The target is a VOC domain-containing protein from Bacteroidota, possibly a single domain of it.

Target sequence: MKEITKIKETCLYIKDLDAAKDFYHGKLGLGIIHHEPGKHIFFRAGSSVLLCFNPEDSKAKKSPPPHYAEGNQHFAFEVEQKDYDAVKAQIASLGIKIIDQLVWKSGQESFYFNDPEGNVLEFVPIGVWD

Starting antibody Fv, with heavy (H:) and light (L:) chains each numbered sequentially: VH: EVQLVESGGGLVQPKGSLKLSCAASGFTFSGFSMNWVRQAPGKGLEWVARIQMEIADYVTYYADSVKDRFTISRDDSQSMLYLQMNNLKTEDTAMYYCVRGLFQYWGQGTSVTVSS VL: DIQMTQSPASLSASVGETVTITCRASGNIVVFLAWFQQKQGKSPQLLVYNAKNLDDGVPSRFSGSGSGTQYSLKINSLQPEDFGSYYCQHSDPTLTTFGGGTKLEIK

The two are predicted to dock like this:
């Protein structure tokens, strides 16, 4: 189906949504789209959205269809190549521990770090996987 | 608990070969780049080699001092890191450490002595 | 490749004194400057990452500072357990370089 242009929503299942707010909004600067304390918080990530749900609340819902997951998840934020070094320096300046980095076949770099619950986040420049 | 346990060190003659192993546990081994670092007796730390994760095609990097003589490799299914050392020289005598990613976790080391 | 020049090579100080170890890079370092402590007969242990962030469990008497090509590790109010060797380190995704080390002896 070539009409598909992107994944619009990425979901995380977060036990401590206040910590998620402090991290994704407070440290990373993502705008808040919607916040229902104890239930969910949604963030803007460019043209996509990051949806954080309390897993017990999301599992118990009858509508829309319930969903949940357990364990650590992974996703990557994409940035312009010209901004990559500044973003890496900004993450470090916030006291966030970068846990690894690599070089892709394209010659471009990426780096990994954790959110408060141990989900594995990454920053990649545009061009990786292209 | 993160653990890195090196083995395979010993006494070897110049121009000989030795293969070091590192058994990893307490973390998802395949999710990290891995390094070897060595320390000659009474000397400082010297980075030796790095191997990347599968997603980066296991690309390897080497210090100039060991390039073309040493080969780093990994087996993610067994959580093992390796260092094949060929054409050994007396200056390769050192304690060899297995080190994860950005160097927060170090093994206890395995000793290699290259002597006639 | 970035070369790390660490000084002094050795240092003697008394308990309660404050010492500073320096590391100079041959080119600008953006993020990854670390400091390690190695006690005799032990593996190195991370003290400072990203130039100024203390690793977990590191006493607050340790502090890292610097940017660009000049970096320092400061140890306030030296304790007997602080003697040993100290190394700065730069890492990029391809290569890693350690400084030559500083042996700290407590008098």
């Amino acid at each position: 189906m070539k009409e598909i242009t992107k994944i619009k929503e990425t979901c995380l299942y977060i036990k401590d949504l206040d910590a998620a707010k402090d991290f994704y909004h407070g440290k990373l600067g993502l705008g808040i789209i919607h916040h229902e304390p104890g239930k969910h918080i949604f963030f803007r990530a460019g043209s996509s959205v990051l949806l954080c749900f309390n897993p017990e609340d999301s599992k118990a819902k009858k509508s829309p269809p319930p969903h949940y997951a357990e364990g650590n998840q992974h996703f990557a934020f994409e940035v312009e190549q010209k901004d990559y070094d500044a973003v890496k320096a900004q993450i470090a300046s916030l006291g966030i521990k970068i846990i690894d980095q690599l070089v892709w076949k394209s010659g471009q770099e990426s780096f990994y770090f954790n959110d408060p619950e141990g989900n594995v986040l990454e920053f990649v420049p545009i061009g990786v996987w292209d | 608990e993160v653990q890195l346990v090196e083995s395979g060190g010993g006494l070897v003659q110049p121009k000989g070969s030795l293969k070091l192993s590192c058994a990893a546990s307490g973390f998802t081994f395949s999710g990290f780049s891995m390094n070897w670092v060595r320390q000659a007796p009474g000397k400082g730390l010297e980075w030796v080699a790095r191997i990347q994760m599968e997603i980066a095609d296991y690309v390897t990097y080497y210090a100039d001092s060991v390039k073309d003589r040493f080969t780093i490799s990994r087996d993610d299914s067994q959580s093992m890191l390796y260092l094949q050392m060929n054409n050994l020289k007396t200056e390769d005598t050192a304690m060899y450490y297995c080190v994860r990613g950005l160097f927060q976790y170090w093994g206890q080391g395995t000793s290699v002595t290259v002597s006639s | 490749d970035i070369q790390m020049t660490q000084s002094p090579a050795s240092l003697s100080a008394s308990v309660g004194e404050t010492v500073t170890i320096t590391c100079r890079a041959s080119g600008n370092i953006v993020v990854f400057l670390a400091w390690f402590q190695q006690k005799q007969g032990k593996s190195p242990q991370l003290l400072v990452y990203n130039a100024k962030n203390l690793d977990d469990g590191v006493p607050s008497r340790f502090s890292g500072s610097g940017s660009g090509t000049q970096y320092s590790l400061k140890i306030n109010s030296l304790q007997p357990e602080d003697f040993g060797s100290y190394y700065c380190q730069h890492s990029d995704p391809t290569l890693t370089t350690f400084g030559g080390g500083t042996k700290l002896e407590i008098k």

All structures and outcomes here are computed predictions, with no laboratory measurement behind them.

## Variant 1: CDR-L3

L:Ser91Asp with L:Pro93Asp counts as a predicted loss for binding. In the parent, the best design so far, L:Ser91 grazes target Gln101, while L:Pro93 rests against target Gln101, Leu102, Val103 and Glu109. The variant yields no reliable complex, but added negative charge may be unwelcome near Glu109.

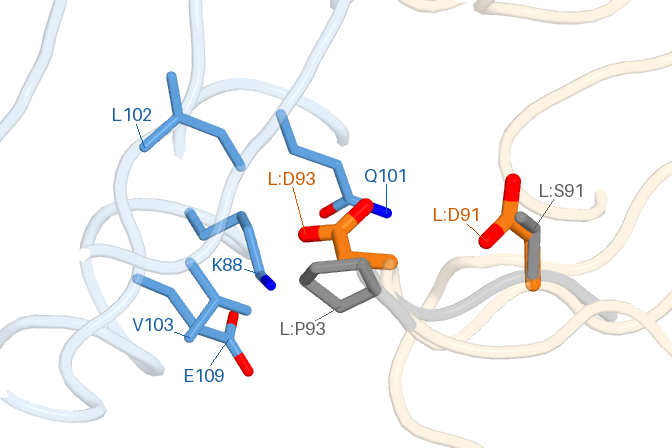
L:Pro93Asp and L:Ser91Asp are laid onto the parent's pose near target Gln101, Leu102, Val103 and Glu109, with old side chains gray, new ones orange and target residues blue. These views use one predicted model apiece and draw its polar contacts as dashes; a bond that most other predictions lack is treated as absent in the text.

## Variant 2: CDR-H3 and CDR-L3

For predicted binding, H:Gly101Lys with L:Asp92Asn is harmful. The original residues lightly touch target Asp100 and Gln101, respectively. Lysine could in principle pair with Asp100, but it may not fit where glycine sat. The variant's placement is too uncertain to tell.

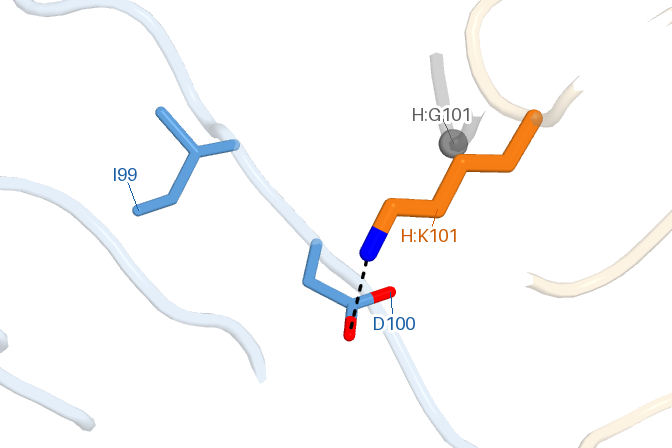
H:Gly101Lys is shown with target Ile99 and Asp100.

## Variant 3: CDR-H3, CDR-L1 and CDR-L3

With H:Leu102Asp, L:Val30Glu and L:Asp92Thr in place, the target is predicted to be engaged less well than by the parent. H:Leu102 lies against target Ile98, Ile99 and Asp100, L:Val30 brushes target Asp85 and Ala89, and L:Asp92 is peripheral. No dependable pose emerges. Both new carboxylates would sit near target aspartates, so repulsion is plausible.

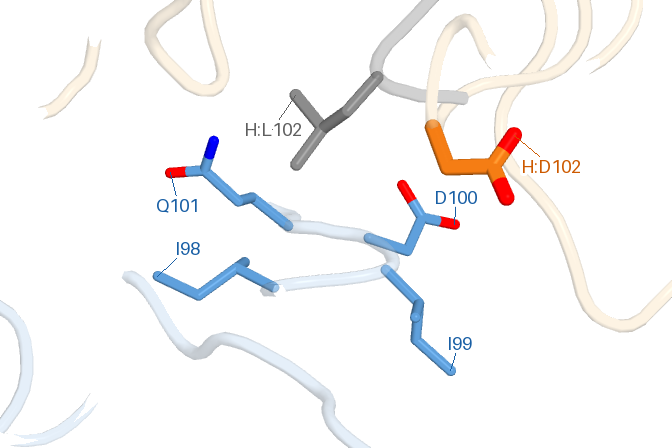
H:Leu102Asp is shown with target Ile98, Ile99, Asp100 and Gln101.

## Variant 4: CDR-H1, CDR-H2 and CDR-L3

Here H:Phe32Ser, H:Asp57Ile and L:Pro93Tyr are examined. Predicted binding is diminished, and the binder cannot be placed with confidence. H:Phe32 only skims target Ile99 and Asp100, but H:Asp57 forms a salt bridge with target Lys105 that isoleucine cannot make. Tyrosine may also crowd the site of L:Pro93.

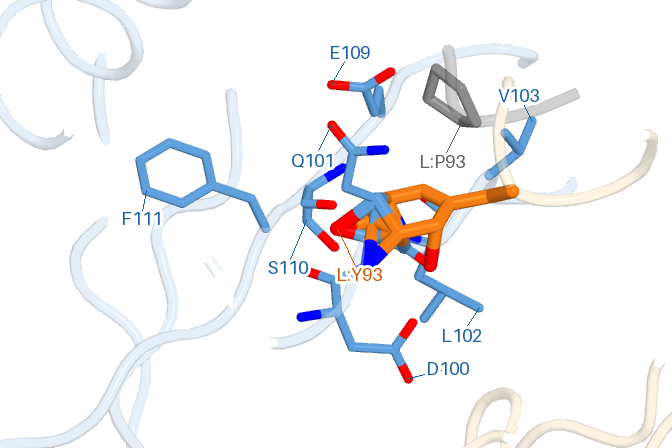
L:Pro93Tyr is shown with target Gln101, Leu102, Val103, Glu109 and their neighbors.

## Variant 5: CDR-H1

H:Phe32Pro with H:Ser33Glu leaves the antibody a weaker predicted binder, without a trustworthy pose. In the parent, H:Ser33 hydrogen-bonds to target Asp100 through both backbone and side chain. Glutamate replaces a hydroxyl donor with a charge likely to repel Asp100, and the adjacent proline may distort the loop.

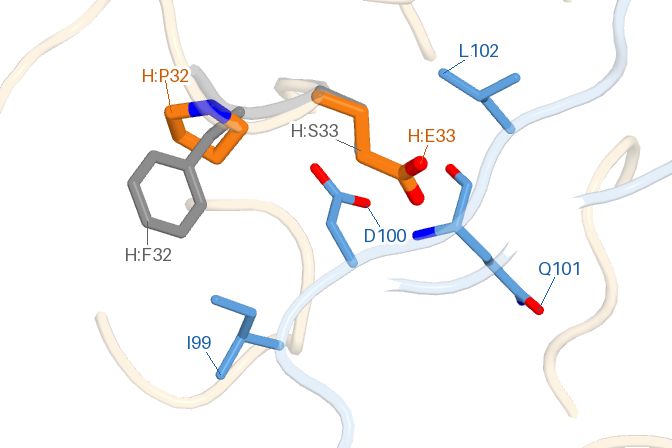
H:Ser33Glu and H:Phe32Pro are laid onto the parent's pose beside target Ile99, Asp100, Gln101 and Leu102.

## Variant 6: CDR-H2, CDR-H3 and light framework

The combination of H:Ile55Leu, H:Leu102Gly and L:Tyr49Ala ranks as a predicted setback. In the parent, H:Ile55 contacts target Trp104 and Trp129, and H:Leu102 covers target Ile98 to Asp100. L:Tyr49 leans on target Lys97 and hydrogen-bonds to the target backbone at Gly95. The new arrangement is unresolved, but glycine and alanine probably give up much of this contact.

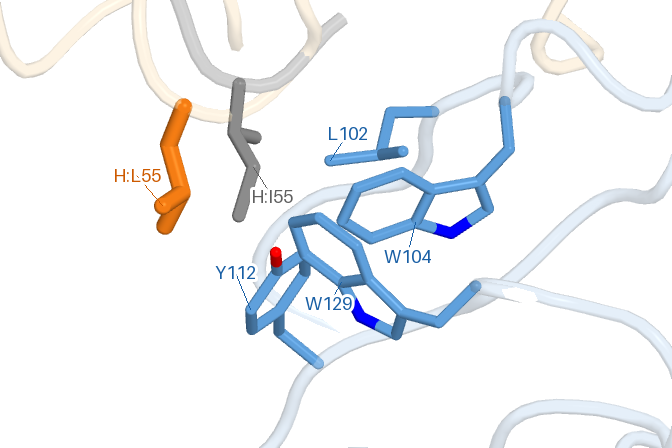
H:Ile55Leu is shown with target Leu102, Trp104, Tyr112 and Trp129.

## Variant 7: CDR-H1

For binding to the target, H:Gly31Ser is predicted to be detrimental. The glycine makes only marginal contact with target Asp100, yet the variant has no credible pose. The contacts do not explain this result.

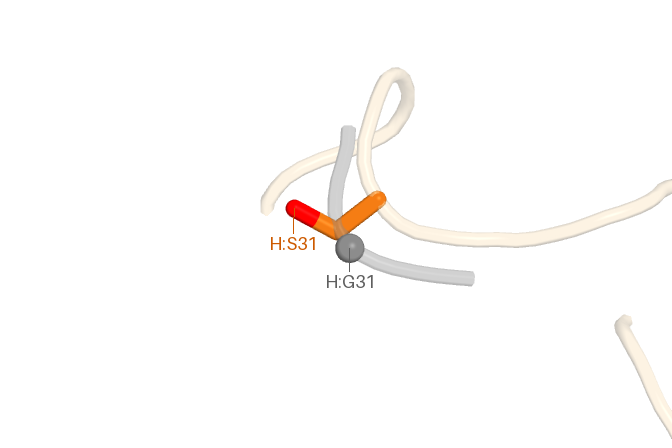
H:Gly31Ser is shown, with no target residue close enough to be drawn.

## Variant 8: CDR-H1 and CDR-L3

With H:Ser33Thr and L:Ser91Thr in place, the modelled target is engaged far better than by the parent. H:Thr33 keeps the hydrogen bonds to target Asp100 and adds one to the target backbone at Gln101. H:Gln52 also gains a hydrogen bond to the target backbone at Val103, while L:Thr91, like the serine, only grazes Gln101.

Threonine retains a hydroxyl, and its branching may orient that group toward the exposed edge of the target strand. Both mutations are carried forward.

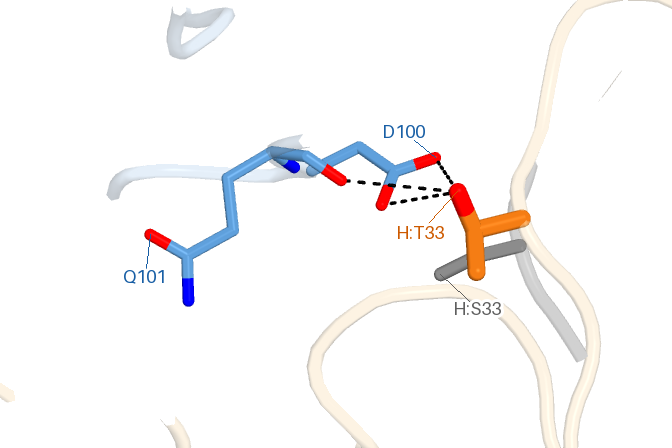
H:Ser33Thr is shown with target Asp100 and Gln101.

## Variant 9: CDR-H1

Here the reversion H:Thr33Ser is examined. Predicted binding is greatly diminished, and the well-defined pose, with its bonds to target Asp100 and Gln101, is lost. Because L:Thr91 remains, that residue cannot sustain the previous gain alone. The extra methyl group of H:Thr33 appears important, and the threonine stays.

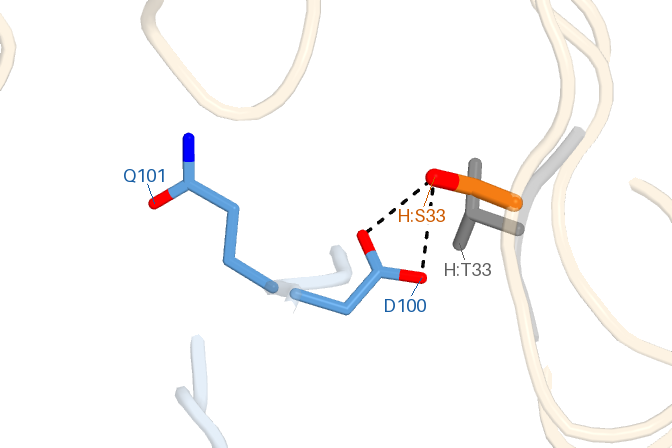
H:Thr33Ser is shown with target Asp100 and Gln101.

## Variant 10: CDR-L3

L:Asp92Thr leaves the antibody a stronger predicted binder and joins the parent. Both side chains touch target Gln101 only lightly, although H:Thr33 now also packs against target Asp100. The benefit may be indirect, perhaps through loop shape or less negative charge near an acidic stretch of the target. The same mutation appears in variant 3, where its partners or the earlier background may mask it.

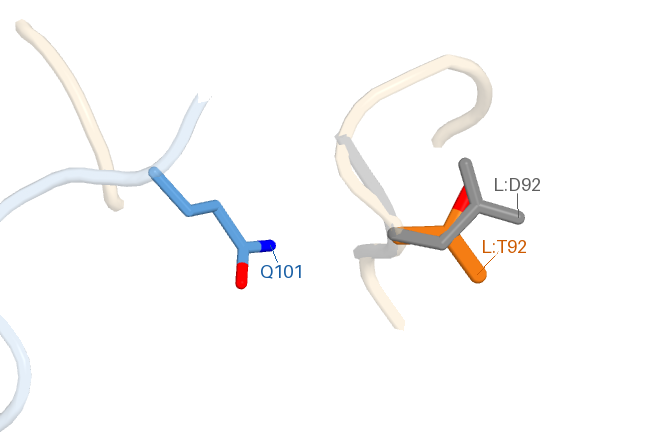
L:Asp92Thr is shown with target Gln101.

## Variant 11: CDR-H2, CDR-H3 and CDR-L2

Together, H:Gln52Asn, H:Leu102Gln and L:Asn53Phe rate as neutral for predicted binding, so the parent is retained. The shorter H:Asn52 loses the packing against target Leu102 and the hydrogen bond to Val103, and H:Thr33 loses its packing against Asp100.

H:Gln102 preserves the leucine's contacts with target Ile98 to Gln101 and adds a hydrogen bond to Gln101. L:Phe53 covers target Ser93, Leu94 and Gly95 at the end of a helix, which the asparagine scarcely reached. Gains and losses appear to cancel.

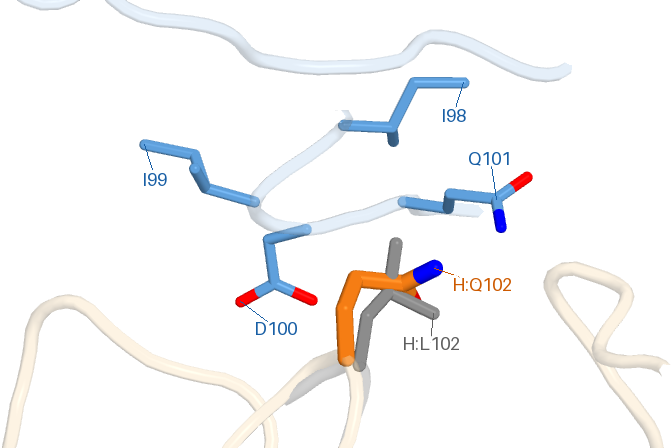
H:Leu102Gln is shown with target Ile98, Ile99, Asp100 and Gln101.

## Variant 12: CDR-L3

For predicted binding, L:Thr94Ile is inconsequential and is not adopted. Either residue only brushes target Val103, so the added hydrophobicity probably buries little surface. Elsewhere, H:Gln104 loses its packing against target Lys97 without evident cost.

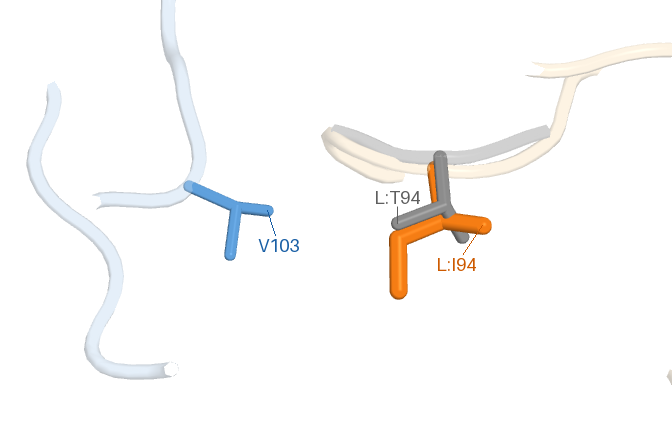
L:Thr94Ile is shown with target Val103.

## Variant 13: CDR-H1, CDR-H2 and CDR-L3

With H:Phe32Tyr, H:Gln52Tyr and L:Pro93Thr in place, predicted engagement is far worse than for the parent, and no reliable complex forms. H:Phe32 is a marginal contact, whereas H:Gln52 and L:Pro93 both meet the target strand at Leu102 and Val103. A bulky tyrosine may be unable to reproduce the glutamine's bond to the target backbone, but the mutations are not separated here.

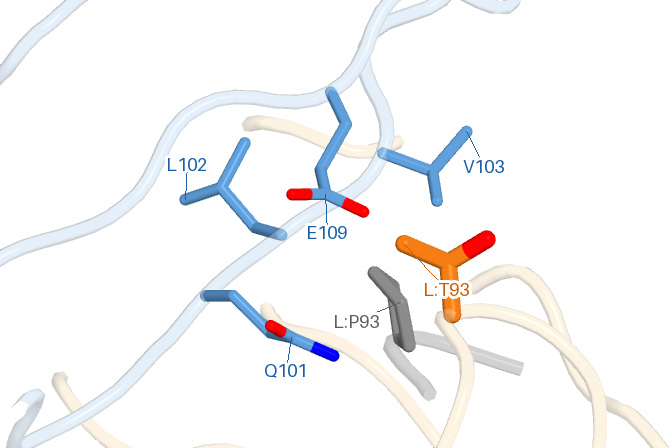
L:Pro93Thr is shown with target Gln101, Leu102, Val103 and Glu109.

## Variant 14: CDR-H2 and CDR-H3

Here H:Gln52Asn and H:Leu102Gln are examined as a pair. Predicted binding is diminished. H:Gln102 again hydrogen-bonds to target Gln101, but H:Asn52 falls short of the Val103 backbone, and packing against target Asp100 and Lys97 is reduced. Variant 11 differs only by L:Asn53Phe and matches the parent, which indicates that the phenylalanine offsets this pair's cost.

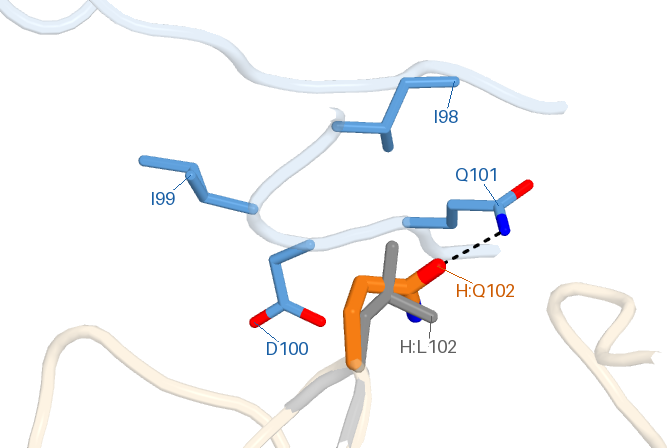
H:Leu102Gln is shown beside target Ile98, Ile99, Asp100 and Gln101.

## Variant 15: CDR-H3, CDR-L2 and CDR-L3

H:Leu102Gln, L:Asn53Phe and L:Pro93Thr leave the antibody a stronger predicted binder, and all are kept. H:Gln102 bonds to target Gln101, and L:Phe53 covers target Ser93 to Gly95, this time with H:Gln52 intact. L:Thr93 preserves the proline's contacts and adds a hydrogen bond to target Glu109, a natural partner for a hydroxyl.

Threonine is thus tolerated here, which points toward the tyrosines as the cause of the loss in variant 13. The separate contributions of H:Gln102 and L:Thr93 remain unknown.

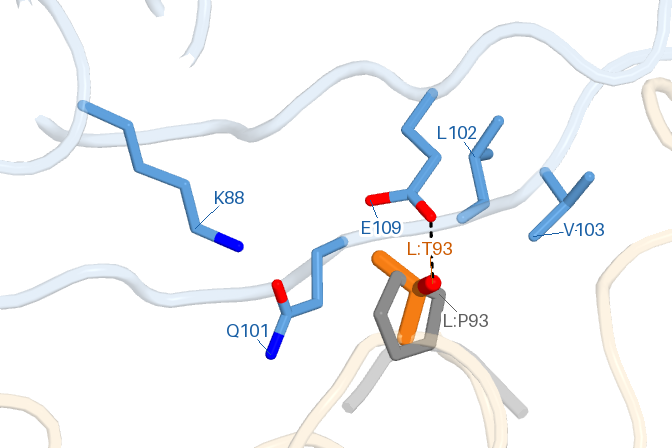
L:Pro93Thr is shown with target Lys88, Gln101, Leu102, Val103 and Glu109.

## Final design and target preferences

Variant 15 is the best design overall, with a confidently modelled interface and far better predicted binding than the starting antibody. It carries H:Ser33Thr, H:Leu102Gln, L:Asn53Phe, L:Ser91Thr, L:Asp92Thr and L:Pro93Thr.

Final sequence: VH: EVQLVESGGGLVQPKGSLKLSCAASGFTFSGFTMNWVRQAPGKGLEWVARIQMEIADYVTYYADSVKDRFTISRDDSQSMLYLQMNNLKTEDTAMYYCVRGQFQYWGQGTSVTVSS VL: DIQMTQSPASLSASVGETVTITCRASGNIVVFLAWFQQKQGKSPQLLVYNAKFLDDGVPSRFSGSGSGTQYSLKINSLQPEDFGSYYCQHTTTTLTTFGGGTKLEIK

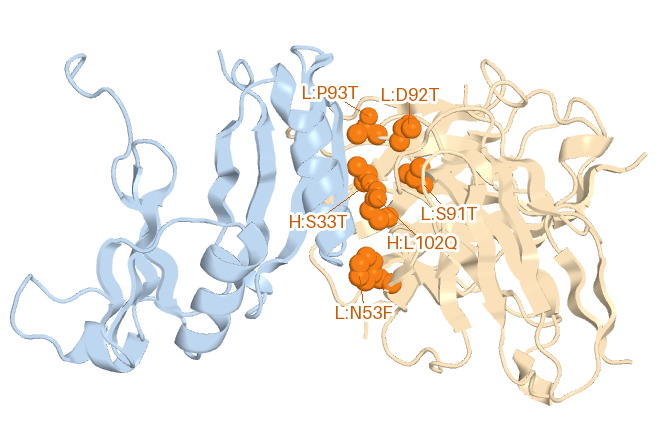
The final complex is shown with the target pale blue, the binder pale orange and side chains that differ from the start as orange spheres.

The predictions favor neutral, hydrogen-bonding side chains along the target strand from Ile99 to Val103. The clearest case is H:Thr33 against Asp100, where serine is much poorer. H:Gln52 has the length to reach the Val103 backbone, while H:Gln102 and L:Thr93 suit target Gln101 and Glu109. Threonine is also preferred to aspartate at L:92.

Around this strand, the predictions favor the aromatic L:Phe53 over the helix end. The best design also retains L:Tyr49 by target Gly95 and Lys97, L:Phe32 on the helix, H:Ile55 against target Trp104 and Trp129, and the salt bridge from L:Asp55 to Lys97, although none is tested alone.

Changes to avoid, inferred mostly from combined mutations, are new acidic residues near target Asp100 or Glu109, shorter or bulkier side chains at H:52, and truncation of H:102 and L:49. Replacing H:Gly31 with serine is also disfavored in the starting design.